Reshaping a nanobody against a RelE/ParE family toxin

The target is a type II toxin-antitoxin system RelE/ParE family toxin from Dyadobacter: MALYNILLLKTAEIELNESYEWYEKQKVGLGNNFIGAISSCLSSIAGNPYKYSKRYGYELRFAPVLVFPFIIAYRAIKDDRVIHIVSIFHTSRNPKKFFS

The starting nanobody, numbered sequentially along its chain, is: EVQLQASGGGLVQPGGSLRLSCAASGIFLLLESTSWYRQAPGKQREVVATINHRGSTKYQDSVEGRFTISRDMAKNTVYLQMNSLKPEDTAVYFCNAEDRINPDVEYWGQGTQVTVSS

The two are predicted to dock like this:
Amino acid sequence: MALYNILLLKTAEIELNESYEWYEKQKVGLGNNFIGAISSCLSSIAGNPYKYSKRYGYELRFAPVLVFPFIIAYRAIKDDRVIHIVSIFHTSRNPKKFFS
Amino acid sequence: EVQLQASGGGLVQPGGSLRLSCAASGIFLLLESTSWYRQAPGKQREVVATINHRGSTKYQDSVEGRFTISRDMAKNTVYLQMNSLKPEDTAVYFCNAEDRINPDVEYWGQGTQVTVSS
């Protein structure tokens, strides 16, 4: 049984907090729904880190977030059983790069 | 990594009030719950109040109605407002947080002393 721990790198941490605040400004409670979707995606990654293929030669994998238009970019560090969350970003910023 | 910093303890007379703060560094939004515990001399550490990620709260019977746990998401801080303090509330108070993503991982802050005496 592989138990991977999730660690958000600083960029991802900042992006998560900014996105939470943006959604909460749109409607009270929407930020919490967003965090719920992020948490579910992170748990899914932790349970199956290799589900998504590596892309762009940088050892990065990309998991789409359900309901919300976000993608989580991450690396699985096998020797330490750790997943580094590199970025949590809105698909509208560069949707073509990930769908072409 | 999450680090917790508890503060706000002190000496207060019976019937007085104190507000404890637990500031979290790291990923506050990804915590399942945050709790206040207390430990009086010679006694086991006990949970006093808990707030979960949805904002739902739970209190020990002896403090319900007198203590209020709350959080400020912008400051990554959980508070314990303690009103109508009694000598039996004298203890070291600790904050604790449970990780939402990494099961069985929890974090503890250093304690802050609360003393209620006339």

Every structure and binding outcome here comes from computation, not measurement.

We begin with Gly26→Asp/His53→Phe in the nanobody. Gly26, in CDR1, grazes the target's Glu13, while His53, in CDR2, has no steady contact. Do we predict a gain, a loss or a wash? A large loss, with no convincing complex, so the parent sequence stays. Aspartate could repel Glu13, but this pair cannot establish that.

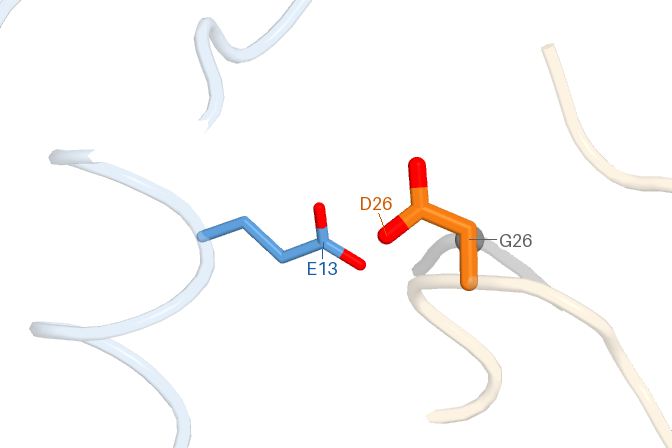
Gly26→Asp near the target's Glu13, overlaid on the parent's pose, with the old side chain gray, the new one orange and target residues blue. Throughout, dashed lines are the polar contacts of just the one model drawn; the text goes by what most predictions agree on, which may be fewer bonds.

Next comes Ile27→Asn/Arg100→Tyr/Asn102→Met. Ile27 rests against the target's Leu8 and Glu13. In CDR3, Arg100 brushes the target's helix at Ile35, Gly36 and Ser39, while Asn102 touches its Asn5 and hydrogen-bonds to its Ile6 backbone. What is the verdict? Strongly detrimental, by prediction. Methionine cannot reproduce an amide's hydrogen bonding, which may contribute.

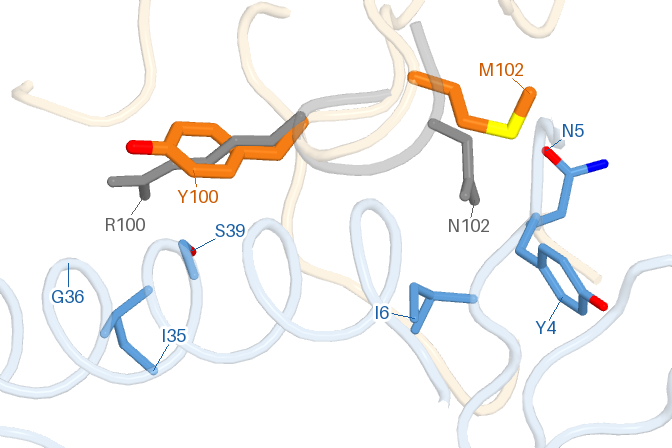
Arg100→Tyr/Asn102→Met overlaid on the parent's pose, near the target's Asn5, Ile6, Ile35 and Ser39.

Take Leu29→Gln/Leu30→Ala, in CDR1. Leu29 lies against the target's Asn17, Tyr20 and Ile35, and Leu30 against its Leu8 and Leu16. Is this a stronger binder, a weaker one or no different? Much weaker, the prediction says. Shrinking one leucine and making the other polar probably leaves a hydrophobic patch poorly covered.

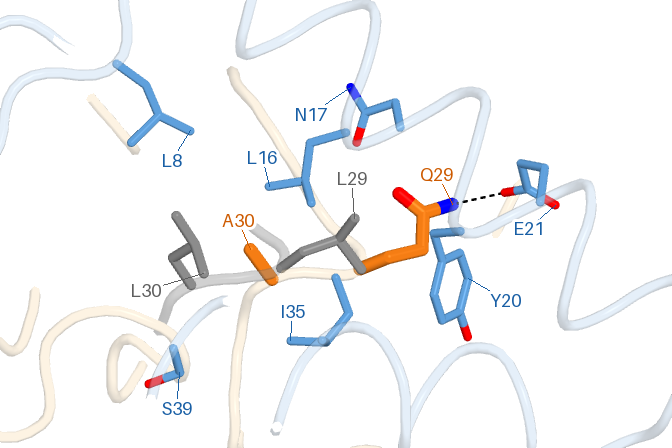
Leu29→Gln/Leu30→Ala with the target's Leu8, Leu16, Asn17, Tyr20 and Ile35.

Ile27→Lys/Leu30→Ile/Arg100→Ser alters the residues meeting the target's Leu8, Glu13 and Leu16, plus the light touch around its Ser39. Should we worry about binding? Yes, it is predicted to worsen sharply. Isoleucine is as hydrophobic as leucine but branches nearer the backbone, so shape may matter, though either companion substitution could be responsible.

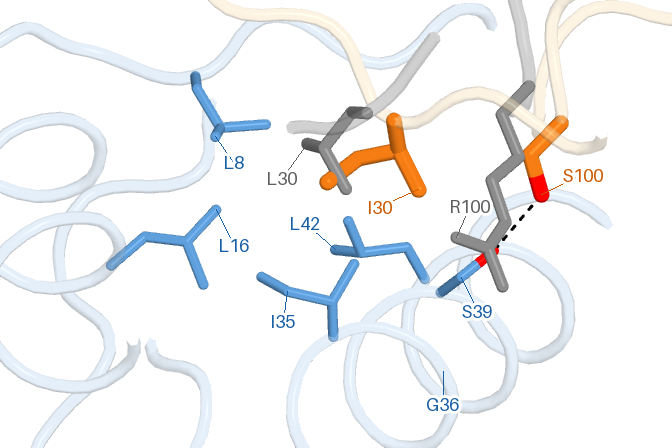
Leu30→Ile/Arg100→Ser with the target's Leu8, Leu16, Ile35 and Ser39.

Suppose we make Leu29→Phe/Arg100→Thr, replacing two residues that border the target's Ile35, the first also lying on its Tyr20. Would binding be better or worse? Far worse in the model, which cannot place the binder reliably. A rigid ring may fit badly here, or threonine may lack arginine's reach.

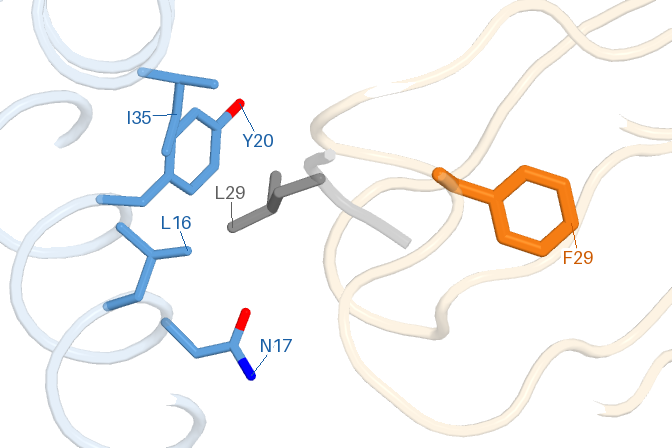
Leu29→Phe overlaid on the parent's pose, beside the target's Asn17, Tyr20 and Ile35.

Arg100→Tyr/Asn102→Asp/Glu106→Gln lies wholly in CDR3. The first two positions meet the target near Ser39 and Ile6, and Glu106 has no lasting contact. What does this do to predicted binding? It weakens it greatly. Aspartate keeps asparagine's shape but cannot donate a side-chain hydrogen bond to a backbone carbonyl, which is one possible cause.

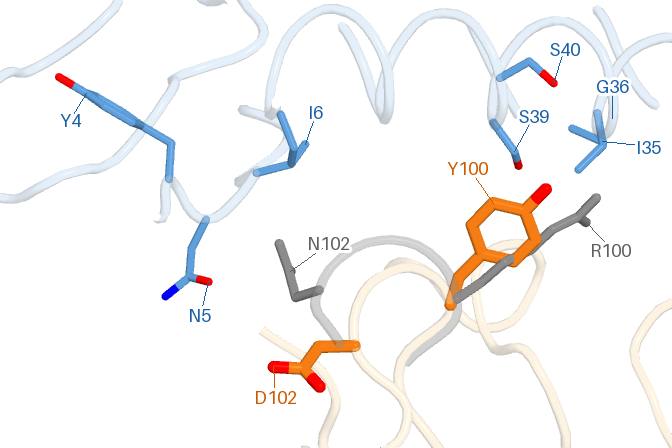
Arg100→Tyr/Asn102→Asp overlaid on the parent's pose, near the target's Asn5, Ile6, Ile35 and Ser39.

Now try Ile101→Val/Asn102→His. Ile101 nestles against the target's Ile6, Ser39 and Leu42, next to Asn102's hydrogen bond. Gain, loss or wash? A heavy predicted loss. Valine removes only one carbon, while histidine changes the geometry of the hydrogen-bonding group, but we cannot separate their effects.

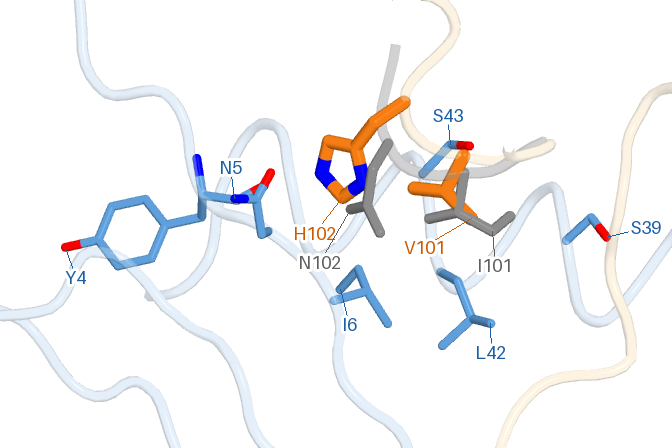
Ile101→Val/Asn102→His overlaid on the parent's pose, with the target's Asn5, Ile6, Ser39 and Leu42.

Consider Ile27→Leu/Arg100→Lys/Asn102→Leu, at the contacts with the target's Leu8, Ser39 and Ile6, respectively. How should we judge it? As severely detrimental in the calculation. The first two substitutions are conservative, so suspicion falls on losing the amide at 102, although similar side chains need not be interchangeable.

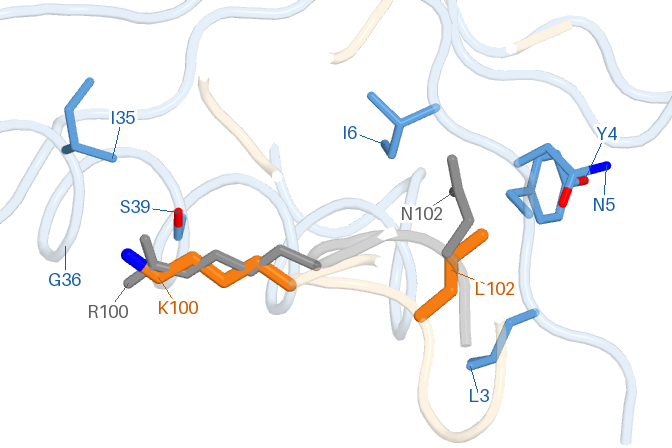
Arg100→Lys/Asn102→Leu with the target's Asn5, Ile6, Ile35 and Ser39.

In Gly26→Asp/Ile27→Arg/Ile101→Val, the first two outgoing residues border the target's Glu13, with Ile27 also on its Leu8, and the third sits on its Ile6, Ser39 and Leu42. Stronger, weaker or unchanged? Stronger, by prediction, and this becomes the parent sequence.

Arg27 lies against the target's Ile6 and hydrogen-bonds to that residue's backbone, while its own backbone bonds to the target's Glu13. Val101 meets the target's Leu42 and Ser43, with a backbone hydrogen bond to the latter, and Leu30 also reaches that leucine. Asn102 gives up its contacts with the target's Asn5 and Ile6. The new bonds plausibly outweigh both this loss and Asp26's like charge near the target's Glu13. Notice that Asp26 and Val101 each appeared in a losing step, so a combination's result does not settle the worth of its members.

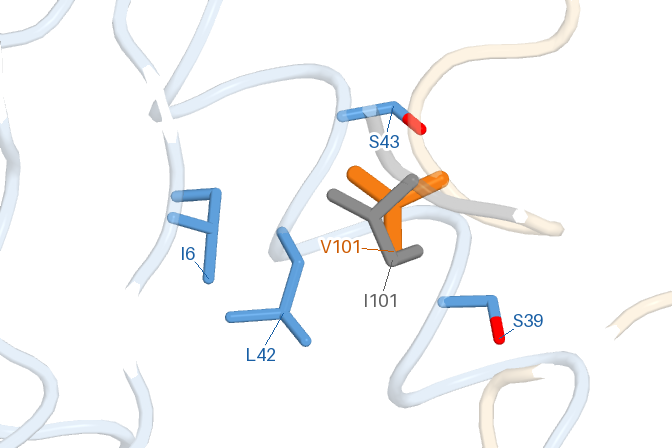
Ile101→Val with the target's Ile6, Ser39, Leu42 and Ser43.

On this parent we try Asp26→Tyr/His53→Gln/Arg100→Gln. Asp26 is close to the target's Glu13, His53 now skims its Asn32, and Arg100 leans on its Ile35 and Ser39. Is there cause for concern? Yes, predicted binding falls steeply. Removing a possible repulsion is not enough, perhaps because tyrosine is bulky or glutamine covers the helix less well.

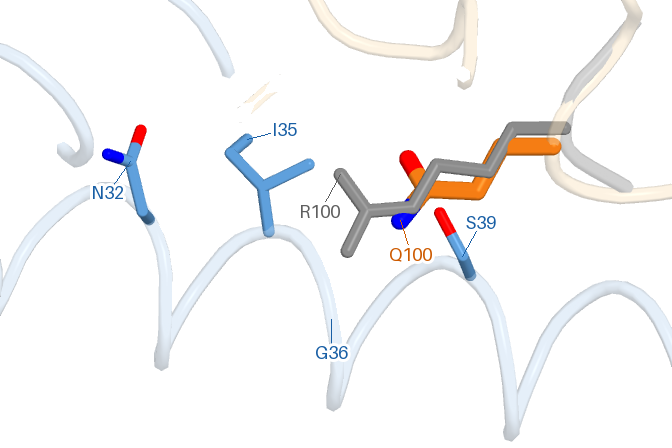
Arg100→Gln with the target's Asn32, Ile35, Gly36 and Ser39.

Imagine Arg27→Ile/Arg54→Gly. Arg27 bonds to the target's Ile6 and Glu13, whereas Arg54, in CDR2, has no regular partner. Would that help or hurt? It hurts badly in the prediction. Isoleucine has no side-chain donor to offer the target's backbone, which suggests that this parent relies on Arg27, though glycine might also loosen CDR2.

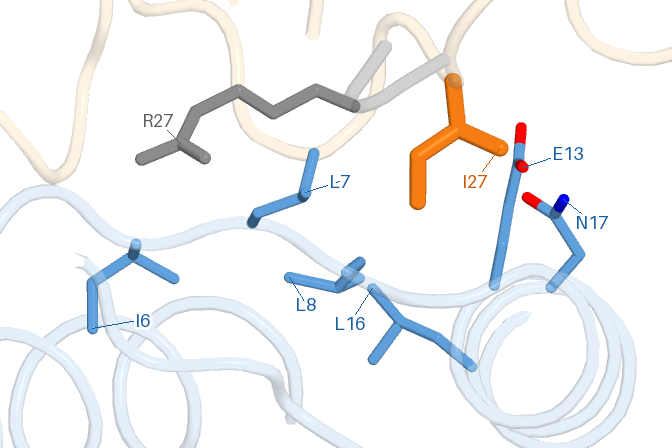
Arg27→Ile with the target's Ile6, Leu8 and Glu13.

With His53→Gln/Val101→Tyr/Asn102→Val, we replace residues that touch the target's Asn32, its Leu42 and Ser43, and its Leu3, respectively. What happens to binding? It is expected to weaken drastically, and no dependable pose emerges. Tyrosine may be too large for a site that accepts valine or isoleucine.

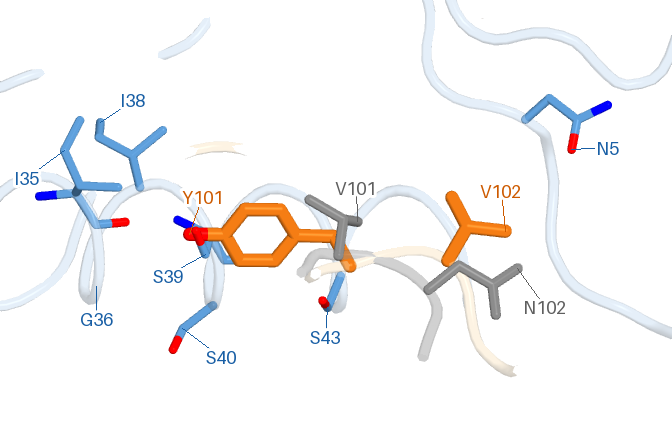
Val101→Tyr/Asn102→Val overlaid on the parent's pose, near the target's Asn5, Ser39 and Ser43.

Check Arg27→Lys/Leu30→Phe. Arg27 holds the target's Ile6 backbone, and Leu30 sits among its Leu8, Leu16 and Leu42. Do we gain, lose or break even? We lose a great deal, computationally. Lysine keeps the charge without arginine's broad hydrogen-bonding group, and phenylalanine may crowd the target's leucines.

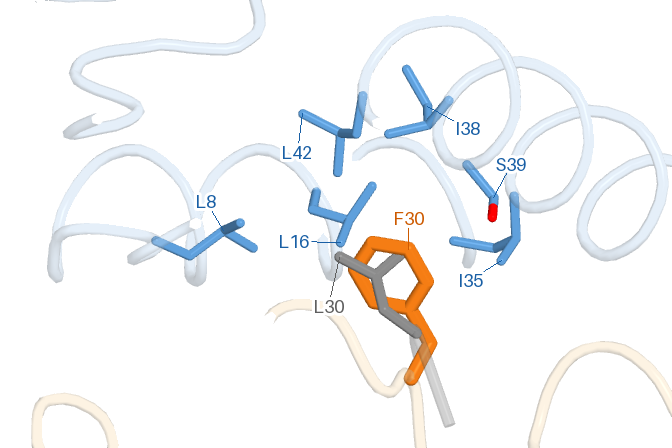
Leu30→Phe with the target's Leu8, Leu16, Ile35 and Leu42.

Arg27→Trp/Leu30→Thr/Val101→Asp changes the same two contacts, along with the valine on the target's Leu42 and Ser43. Your verdict? The predicted effect is very detrimental. A polar residue and a charged one would both face the target's Leu42, probably at a cost in lost water contacts, and tryptophan is a poor mimic of arginine.

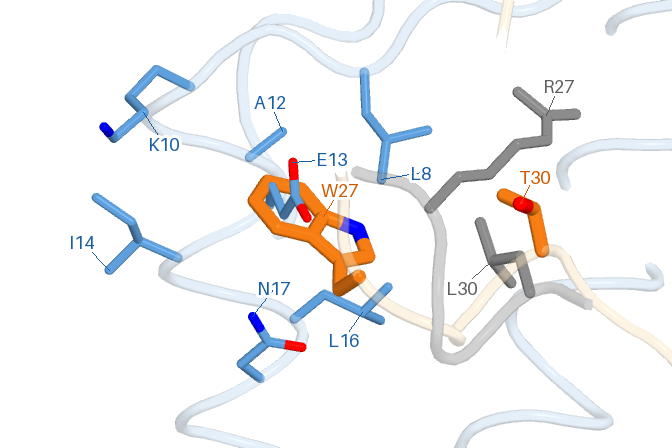
Arg27→Trp/Leu30→Thr overlaid on the parent's pose, near the target's Leu8, Glu13 and Leu16.

Turn to Leu29→Trp/Val101→Thr/Asn102→Ile. Leu29 currently touches the target's Leu16, Asn17, Tyr20 and Ile35, Val101 its Leu42 and Ser43, and Asn102 its Leu3. Does this belong with the stronger, weaker or unchanged binders? With those predicted to be far weaker. As with phenylalanine, a ring at 29 may fit poorly, though both CDR3 substitutions are also suspects.

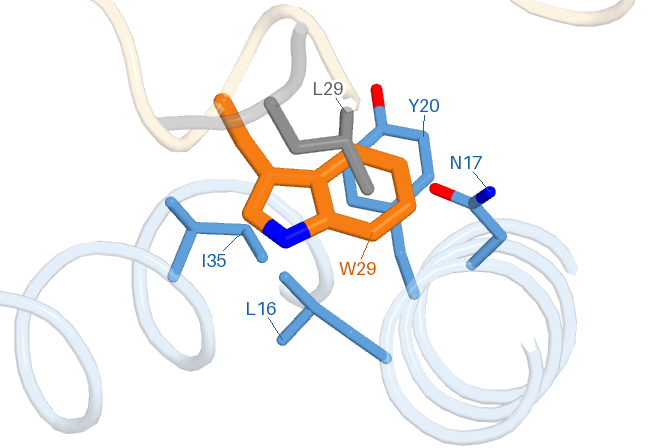
Leu29→Trp overlaid on the parent's pose, beside the target's Leu16, Asn17, Tyr20 and Ile35.

Thr34→Val/Glu98→Lys changes a CDR1 residue and a CDR3 residue, neither in steady contact with the target. Might it wreck binding? No, binding is predicted to improve, and both substitutions join the parent sequence. Neither new residue engages the target, so contacts do not explain the gain. An effect on loop shape or overall charge is conceivable.

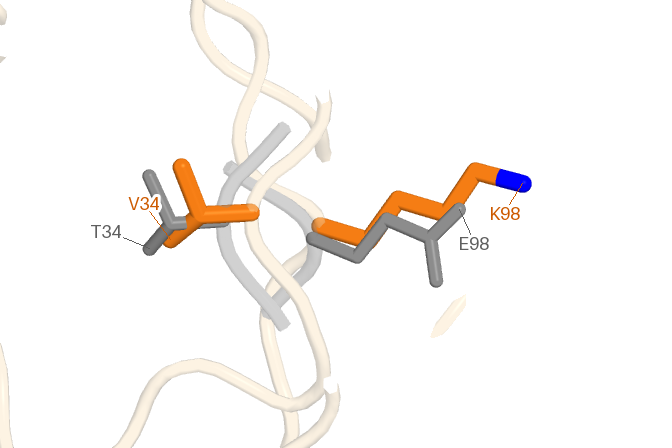
Thr34→Val/Glu98→Lys, with no target residue close enough to be drawn.

What if we make Leu29→Lys/Lys58→Asn? Leu29 rests on the target's Asn17, Tyr20 and Ile35, while Lys58, in CDR2, has no stable contact. Better or worse? Neither, as predicted binding stays about level, and we keep the parent. Lys29 still lies along the target's Tyr20 and Ile35 and hydrogen-bonds to its Asn17, Arg27 regains packing against its Ile6, and Asn58 finds no partner. Lysine's flexible hydrocarbon stem apparently stands in for leucine.

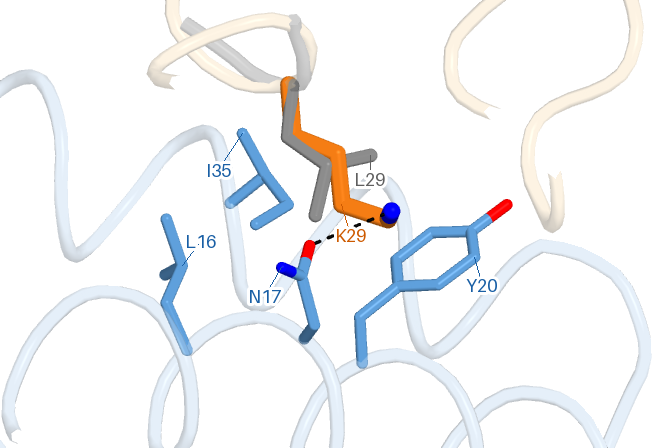
Leu29→Lys with the target's Leu16, Asn17, Tyr20 and Ile35.

Now take Leu29→Lys/Arg54→Asp/Pro103→Lys. Leu29 has those same contacts, and neither Arg54 nor Pro103, in CDR3, consistently touches the target. What does this do to binding? It strengthens it in the prediction, and we carry all three forward.

Lys29 again bonds to the target's Asn17, Lys103 settles against its Leu3, and Asp54 has no steady partner. Val101 trades the target's Ser43 for its Ile6, and Asn102 recovers its contact with the target's Asn5 and its bond to the Ile6 backbone. Since Lys29 brought no clear gain in the previous step, releasing the proline may be what lets CDR3 settle, but no variant isolates this.

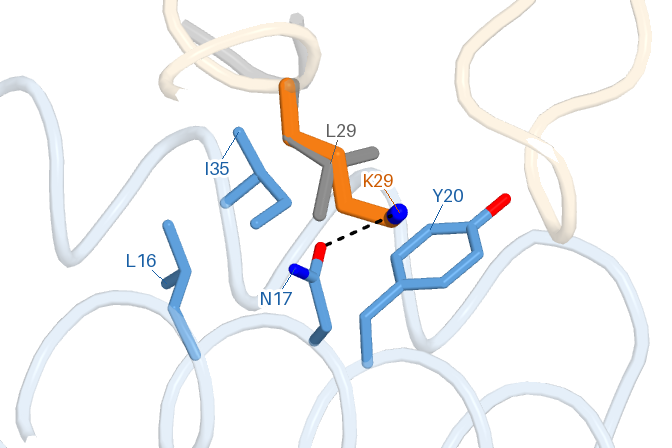
Leu29→Lys beside the target's Asn17, Tyr20 and Ile35.

This last design is the best overall, with a confidently modelled interface and far better predicted binding than the start. It carries Gly26→Asp/Ile27→Arg/Leu29→Lys/Thr34→Val/Arg54→Asp/Glu98→Lys/Ile101→Val/Pro103→Lys.

Its sequence is: EVQLQASGGGLVQPGGSLRLSCAASDRFKLLESVSWYRQAPGKQREVVATINHDGSTKYQDSVEGRFTISRDMAKNTVYLQMNSLKPEDTAVYFCNAKDRVNKDVEYWGQGTQVTVSS

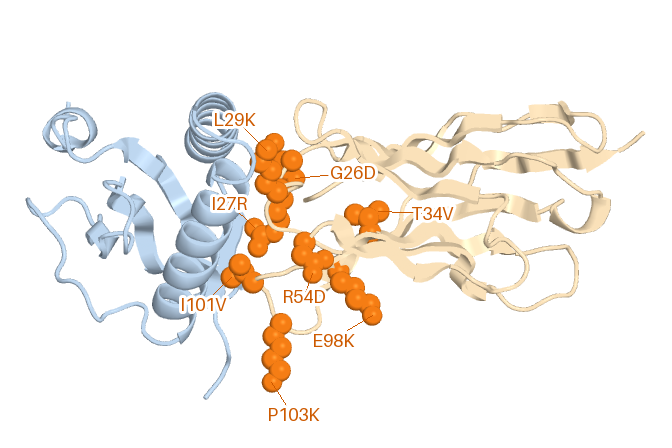
The final complex, with the target pale blue, the binder pale orange and side chains that differ from the start as orange spheres.

So what does this target want? The predictions favor hydrogen bonds to its strand backbone at Ile6, supplied by the binder's Arg27 and Asn102, beside closely fitting aliphatic side chains. Leu30 covers the target's Leu8, Leu16 and Leu42, and valine or isoleucine at 101 covers its Ile6, Ser39 and Leu42. Binder position 29 suits leucine or lysine against the target's Tyr20 and Ile35, with lysine also bonding to its Asn17. Around the edges, the binder's Asp26 meets the target's Glu13, framework Met73 its Tyr20, Arg100 its Ser39 and Lys103 its Leu3.

The predictions argue against aromatic rings at binder positions 29, 30 and 101, polar residues at 30 and 101, and replacing Arg27, Leu30, Arg100 or Asn102, even conservatively. Because every step combines substitutions, these are patterns across combinations, and no single substitution has been tested alone.